Editing a nanobody against ribosomal protein L7/L12

The target is ribosomal protein L7/L12 from Streptomyces: MAEPVTYAVLICDDEPYAALLTQVGGRSLDVVRVVRRLTGLSLSYSKLLVSRAPVIVLDGLPRDMAEAAVSDLVAAGAEAEVRAGSWTGLPASGDSLG

The starting nanobody, numbered sequentially along its chain: EVQLVESGGGLVQTGGSLRLSCTASGSPVRYLTMGWYRQVPGTQYELVAGINILGYTRYEDSVKGRFTISRDNAKNTLYLQMNSLKPEDTGMYYCAGYDIARLEWSWGQGTQVTVSS

Co-folded model of the target and the binder:
Amino acid sequence: MAEPVTYAVLICDDEPYAALLTQVGGRSLDVVRVVRRLTGLSLSYSKLLVSRAPVIVLDGLPRDMAEAAVSDLVAAGAEAEVRAGSWTGLPASGDSLG
Amino acid sequence: EVQLVESGGGLVQTGGSLRLSCTASGSPVRYLTMGWYRQVPGTQYELVAGINILGYTRYEDSVKGRFTISRDNAKNTLYLQMNSLKPEDTGMYYCAGYDIARLEWSWGQGTQVTVSS
Repeated sequence: MAEPVTYAVLICDDEPYAALLTQVGGRSLDVVRVVRRLTGLSLSYSKLLVSRAPVIVLDGLPRDMAEAAVSDLVAAGAEAEVRAGSWTGLPASGDSLG
Repeated sequence: EVQLVESGGGLVQTGGSLRLSCTASGSPVRYLTMGWYRQVPGTQYELVAGINILGYTRYEDSVKGRFTISRDNAKNTLYLQMNSLKPEDTGMYYCAGYDIARLEWSWGQGTQVTVSS
């Protein structure tokens, strides 16, 4: 079955999920290629992102898209997991901001 | 290092509109997960709207249908279009961004929005 169209991806009332890259593994170039494809970042930014593992590669996803991203990362030789419940890098509500 | 500068706040009557701007330097906005937060003095900050690097958006329930987050990659600017403003929307509005490749958070200094009855 084809992936949902762009409209369905851009409107999400469900709890968001993230793809967390926990370890790069021994095939780092393959992992970088997957990250570049998944994120649309440049090669240099994708290499930098991968070098920061453990790192959230994508956030704000429907669950099935997060699972697919993790599957792609694992197939490239990485360790990765689906994580629920937050936007990457944006703090939750809190008492102070810097 | 990413720097964020907000503008566009002001005093507006109930039912009015404002557009907030957040101009970034140090990174393209398309590489940032970004959001708008607001705070009424003496309260916690709350996320009003967010947009990730793929363009997924999320809104606090109280602003859905009235506020629209967007970005203009050519101007390196994040926007919040605020329509049908209510007095409860009054507060200091902050732009926030996360550079996923550098693992760095940045916050602006805020722009005041005051909605009179």

All structures and binding effects described here are predicted by computation, and none is measured in a laboratory.

1. What happens when the nanobody's CDR3 loop takes two edits, arginine 102 to tyrosine and leucine 103 to isoleucine? Predicted binding is about the same, so the starting design remains the reference, the best design so far and the base for each new step. Tyr102 lies against the target's Tyr45 and Leu48, which arginine only grazed, and Ile103 keeps leucine's contact with target Arg52. The added packing brings no clear gain.

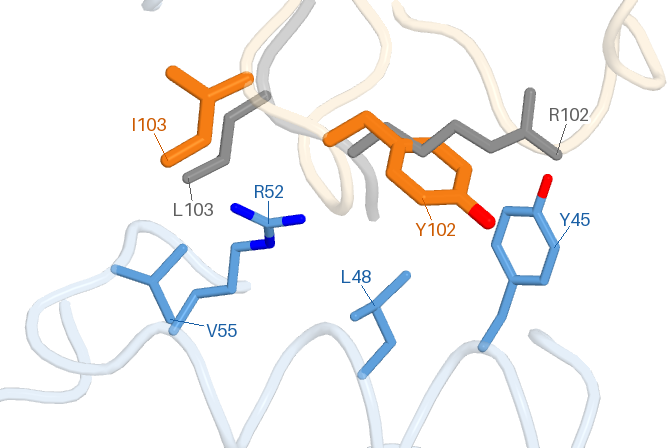
Arginine 102 to tyrosine and leucine 103 to isoleucine, with old side chains in gray, new ones in orange, and target Tyr45, Leu48, Arg52 and Val55 in blue. Here and below, any dashes link polar atoms that lie close in one sampled model; the discussion ignores those that don't recur across predictions.

2. Does changing glycine 35 to glutamate in CDR1 make a difference? The design is predicted to bind about as well as the reference. Glutamate reaches the target's Trp87, where glycine only brushed Leu90. Meanwhile, binder Tyr37 gives up its hydrogen bond and packing with target Pro91 for contacts with Gly89 and Leu90, so gains and losses may cancel.

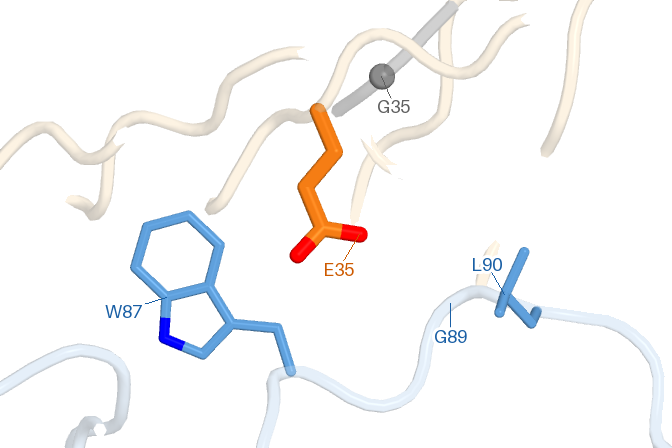
Glycine 35 to glutamate, beside target Trp87, Gly89 and Leu90.

3. What about proline 28 to aspartate in CDR1, with asparagine 52 to histidine and isoleucine 53 to leucine in CDR2? This version is predicted to bind worse. In the reference, Asn52 hydrogen-bonds to the backbone of target Asp59, Ile53 fits against target Thr39, Leu41 and Leu58, and Pro28 makes no lasting contact. The edited nanobody cannot be placed reliably on the target, so a disturbed CDR2 fit is only a plausible cause.

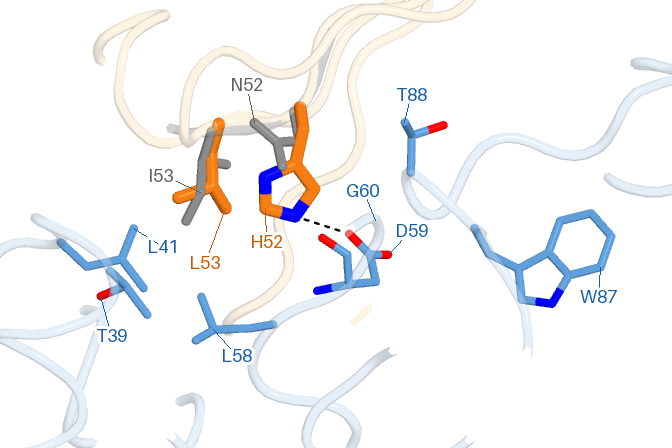
Asparagine 52 to histidine and isoleucine 53 to leucine, near target Thr39, Leu41, Leu58 and Asp59.

4. How does the design respond to glycine 35 to serine in CDR1, plus leucine 54 to phenylalanine and tyrosine 56 to asparagine in CDR2? It is predicted to bind far worse, and its position becomes uncertain. Leu54 normally rests on the target's Thr39 and Leu58, and Tyr56 on the target's Leu61 and Pro62. Enlarging one side chain while making the other small and polar may spoil this largely nonpolar fit.

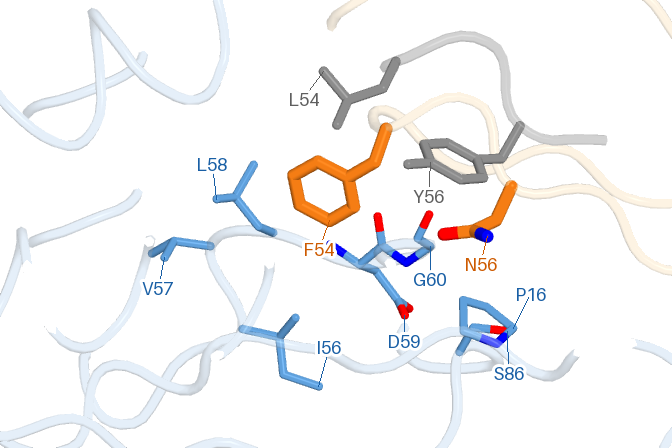
Tyrosine 56 to asparagine and leucine 54 to phenylalanine, with target Pro16, Val57, Leu58 and Asp59.

5. What comes of arginine 30 to isoleucine in CDR1 and leucine 103 to arginine in CDR3? There is little change in predicted binding. Neither residue at position 30 holds a steady contact. Arg103 trades leucine's packing on target Arg52 for hydrogen bonds to the backbone of Arg52 and Pro54, suggesting that this spot accepts either kind of interaction.

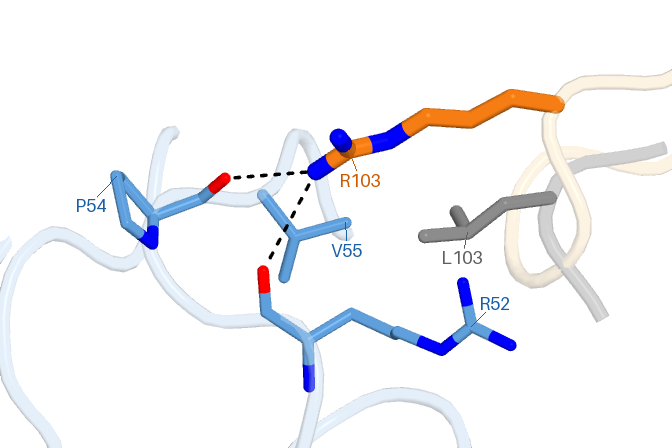
Leucine 103 to arginine, next to target Arg52, Pro54 and Val55.

6. Where do tyrosine 31 to phenylalanine and threonine 33 to asparagine in CDR1, with arginine 102 to tyrosine in CDR3, leave the design? It is predicted to bind much like the reference. Phe31 still covers target Leu41 and Tyr45, but lacks the hydroxyl for a hydrogen bond to the Ser42 backbone. Position 33 moves from packing on target Leu90 to bonding with the Thr88 backbone, and Tyr102 again meets target Tyr45 and Leu48. The lost bond may be minor, or offset by the new contacts.

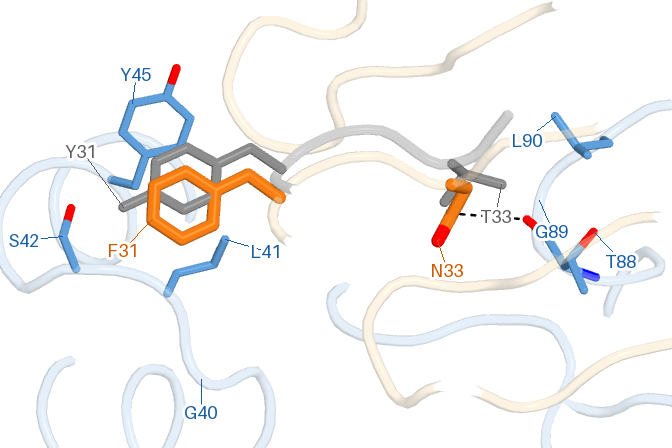
Tyrosine 31 to phenylalanine and threonine 33 to asparagine, among target Leu41, Ser42, Tyr45, Thr88 and Leu90.

7. What if tyrosine 31 goes to arginine in CDR1 and leucine 54 to tyrosine in CDR2? Predicted binding is far worse. No trustworthy complex emerges, leaving only the old contacts as clues. A flexible, charged chain replaces the ring on target Leu41 and Tyr45, and a bulky ring replaces the leucine on target Thr39 and Leu58. Either could be responsible.

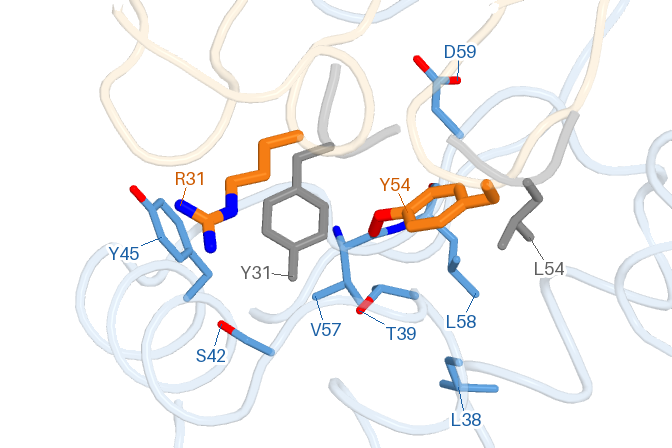
Leucine 54 to tyrosine and tyrosine 31 to arginine, with target Thr39, Ser42, Tyr45 and Leu58.

8. Does editing tyrosine 98 to phenylalanine in CDR3 matter? Binding is predicted to stay about level. Both rings sit against the target's Gly89, and since this step removes only a hydroxyl, that group appears to contribute little.

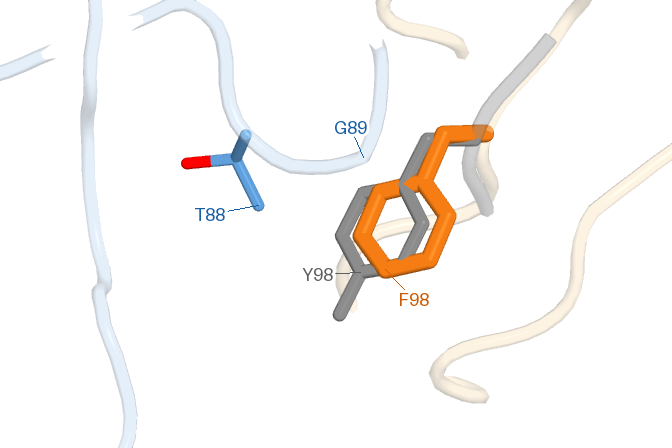
Tyrosine 98 to phenylalanine, beside target Thr88 and Gly89.

9. How does glycine 35 to tyrosine in CDR1 fare? The design is predicted to bind neither better nor worse. Like glutamate in step 2, tyrosine reaches target Trp87, while binder Thr33 loses target Leu90 and binder Tyr37 shifts from target Pro91 to Leu90. Binder Asp99 also gains a hydrogen bond to target Tyr45. A large side chain here seems to rearrange contacts without a net benefit.

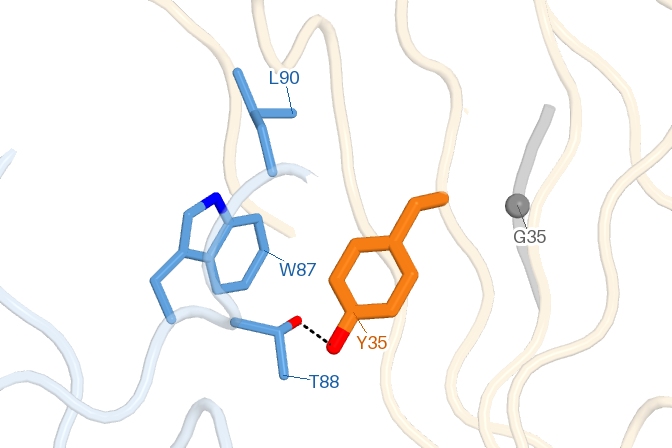
Glycine 35 to tyrosine, near target Trp87, Thr88 and Leu90.

10. What follows from tyrosine 31 to methionine in CDR1 and leucine 54 to threonine in CDR2? The nanobody is predicted to bind worse, with no dependable bound structure. Methionine lacks the flat ring that covered target Leu41 and Tyr45, and threonine offers target Leu58 less nonpolar surface than leucine. Poorer packing is a reasonable guess at either site.

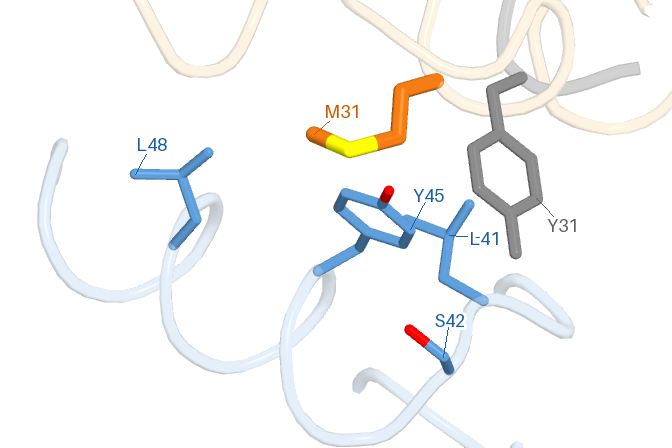
Tyrosine 31 to methionine, with target Leu41, Ser42, Tyr45 and Leu48.

11. What is the effect of leucine 54 to glycine in CDR2 and tyrosine 98 to alanine in CDR3? Predicted binding gets worse. The edits strip away the groups that touched the target's Thr39 and Leu58 at one site and Gly89 at the other. This could leave gaps, although the new arrangement is too uncertain to show them.

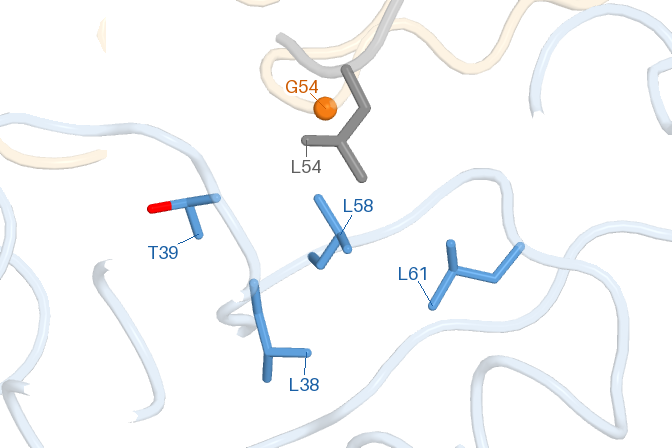
Leucine 54 to glycine, facing target Leu38, Thr39, Leu58 and Leu61.

12. What happens with an edit in each CDR: threonine 33 to serine, isoleucine 53 to serine and tryptophan 105 to phenylalanine? This design is predicted to bind far worse. Each edit shrinks a side chain that touches the target: Thr33 at Leu90, Ile53 at Thr39, Leu41 and Leu58, and Trp105 at Gly89. Lost nonpolar surface is a likely cause, but there is no reliable model of the complex to confirm it.

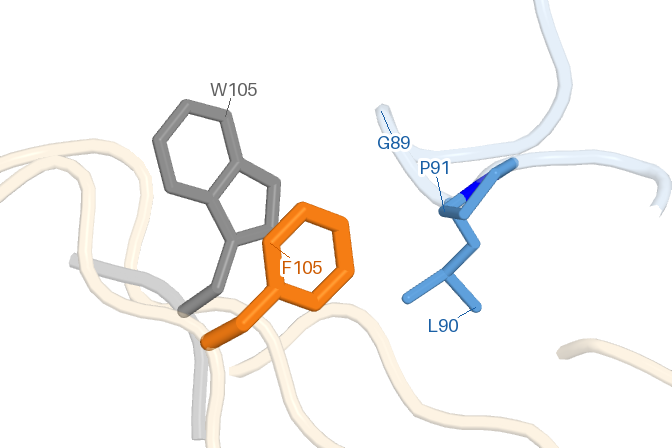
Tryptophan 105 to phenylalanine, alongside target Gly89, Leu90 and Pro91.

13. How about threonine 33 to asparagine in CDR1, threonine 57 to lysine in CDR2 and alanine 101 to proline in CDR3? The result is predicted to bind better, and all three edits pass into a new reference. Pro101 keeps alanine's contacts with target Tyr45 and Leu48, adds Leu49, and hydrogen-bonds through its backbone to Arg52. Its rigid ring may also steady the loop. Lys57 forms backbone-to-backbone hydrogen bonds with target Leu10 and Cys12, where threonine made only glancing contact. Asn33 loses the packing on target Leu90 and just brushes Asp59. No single edit can take the credit.

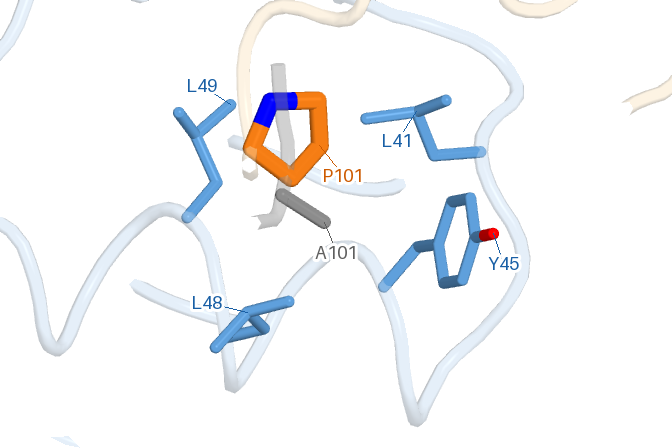
Alanine 101 to proline, among target Leu41, Tyr45, Leu48 and Leu49.

14. What does returning asparagine 33 to threonine in CDR1 do, together with isoleucine 53 to valine in CDR2? Against the new reference, predicted binding is far worse. Valine, one carbon smaller, keeps target Thr39 but no longer reaches Leu58. Thr33 gains packing on target Trp87 and Leu90, so the contacts point toward position 53, though this step does not separate the edits.

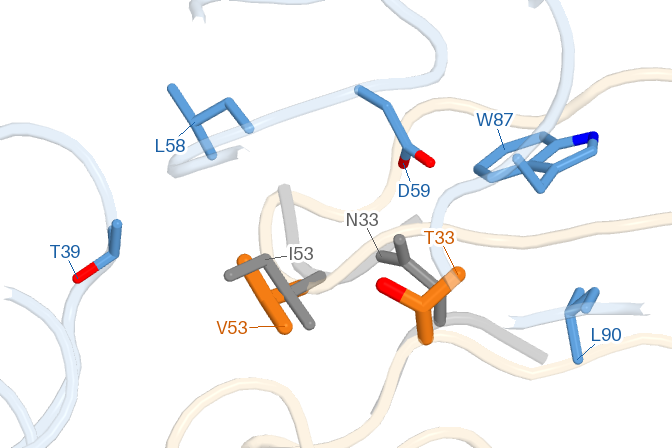
Asparagine 33 to threonine and isoleucine 53 to valine, with target Thr39, Leu58, Trp87 and Leu90.

15. How do glycine 55 to phenylalanine in CDR2 and tyrosine 98 to arginine in CDR3 play out? The design is predicted to bind worse. Phe55 finds target Val9, but Arg98 hardly reaches target Thr88, where the tyrosine rested. Binder Tyr31 and Pro101 also lose their hydrogen bonds to the target, and binder Trp105 leaves target Pro91. These scattered losses seem to outweigh the new contact.

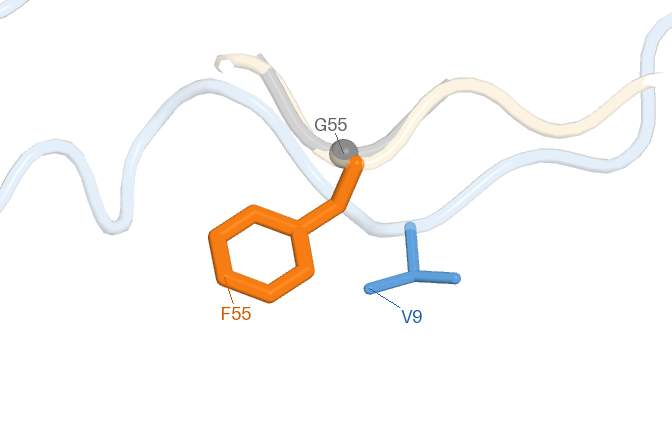
Glycine 55 to phenylalanine, beside target Val9.

16. What results from tyrosine 31 to isoleucine in CDR1 and glycine 55 to glutamine in CDR2? Binding is predicted to be worse. Ile31 keeps none of tyrosine's hold on target Leu41, Ser42 and Tyr45, and Gln55, like glycine, only skims target Leu10. The nanobody shifts, making some new contacts but separating its Ile53 from target Leu58 and its Asn52 from target Trp87. This is consistent with a preference for a ring at position 31.

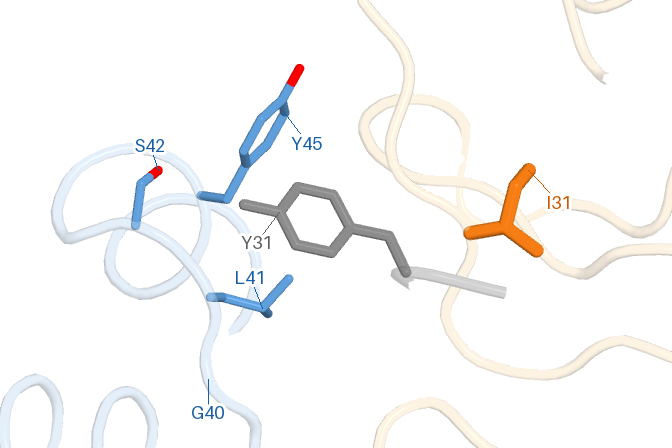
Tyrosine 31 to isoleucine, near target Gly40, Leu41, Ser42 and Tyr45.

17. What if tyrosine 31 to phenylalanine in CDR1 joins aspartate 99 to serine and proline 101 to asparagine in CDR3? This combination is predicted to bind far worse. Asn101 retains target Tyr45 but loses Leu48, Leu49 and the bond to Arg52, and the nanobody settles differently. Phe31 keeps its packing without the bond to target Ser42, while position 99 has no stable contact either way. Because Phe31 was tolerated in step 6, losing proline is the leading suspect.

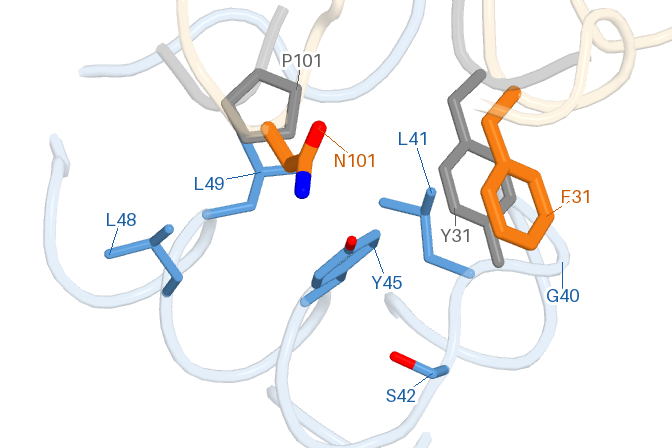
Proline 101 to asparagine and tyrosine 31 to phenylalanine, with target Leu41, Ser42, Tyr45, Leu48 and Leu49.

18. What does arginine 102 to phenylalanine in CDR3 do on its own? The design is predicted to bind better and becomes the reference. Phenylalanine gives up arginine's hydrogen bond to target Tyr45 but packs against both Tyr45 and Leu48, as binder Pro101 leaves the latter. A nonpolar ring plausibly suits this face of the target helix. Tyrosine made the same contacts without a gain in steps 1 and 6, so its hydroxyl, its companion edits or the absence of the step 13 edits may matter.

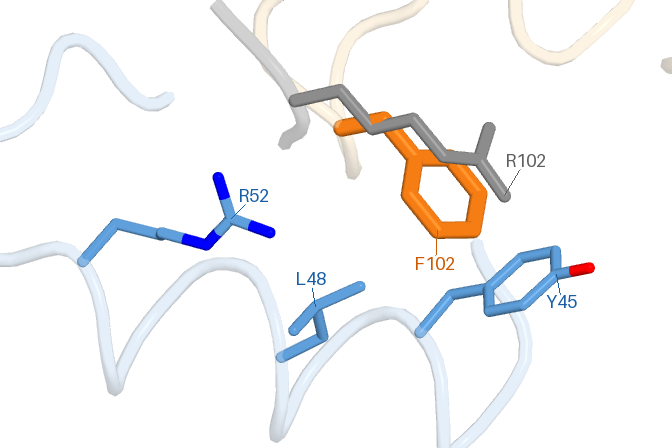
Arginine 102 to phenylalanine, next to target Tyr45, Leu48 and Arg52.

19. How does the design fare with arginine 30 to serine in CDR1 and isoleucine 100 to valine in CDR3? It is predicted to bind better, and both edits are kept. The local contacts do not explain why: Ser30 drops a faint touch on target Gly40, and Val100 meets target Leu49 as isoleucine did. Farther off, in the binder's framework, Gln44 trades packing on target Gly94 for a hydrogen bond to Asp95, while binder Tyr37 and Tyr45 close in on Gly94.

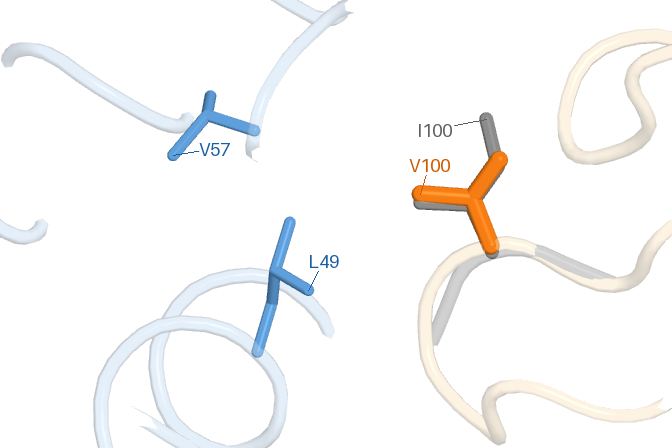
Isoleucine 100 to valine, beside target Leu49 and Val57.

The design from step 19 is the best overall. It carries Ser30, Asn33, Lys57, Val100, Pro101 and Phe102, has a confidently modelled interface, and is predicted to bind far better than the starting nanobody.

Its sequence is: EVQLVESGGGLVQTGGSLRLSCTASGSPVSYLNMGWYRQVPGTQYELVAGINILGYKRYEDSVKGRFTISRDNAKNTLYLQMNSLKPEDTGMYYCAGYDVPFLEWSWGQGTQVTVSS

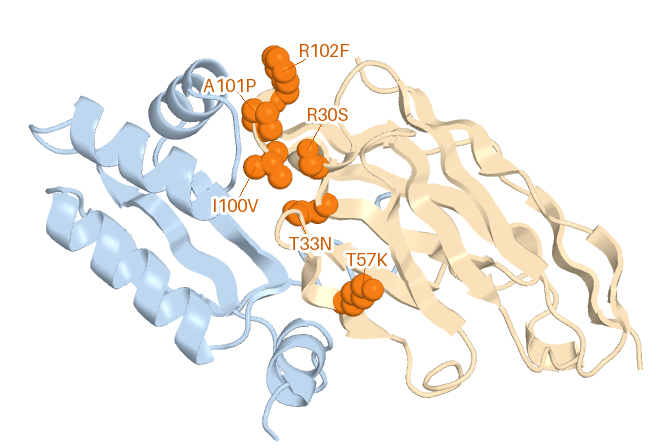
The final complex, with the target in pale blue, the binder in pale orange, and side chains that differ from the start as orange spheres.

The predictions favor a binder that covers the target's helical Tyr45, Leu48 and Leu49 with nonpolar side chains, here Val100, Pro101 and Phe102. Of the retained edits, only Phe102 shows its benefit in isolation. Beside these, they favor an aromatic ring at binder position 31, lying on target Leu41 and Tyr45.

In CDR2, the favored residues are the branched, nonpolar Ile53 and Leu54, against target Thr39 and Leu58. The best model also packs binder Tyr56 among target Val9, Leu10, Cys12, Leu61 and Pro62, and pairs the backbone of position 57 with the target's. Binder Arg58 and Lys64 supply positive charges for target Asp14 and Asp13, while Trp105 and the framework hold the target's tail from Trp87 onward. Neither those charges nor the framework is tested by an edit.

The changes to avoid are replacing Ile53 or Leu54, removing the ring at 31 or 98, and giving up Pro101. Every design that does so is predicted to bind worse, though always with other edits alongside. Extra bulk at position 35 and the swaps tried at 103 appear tolerated, but bring no predicted gain.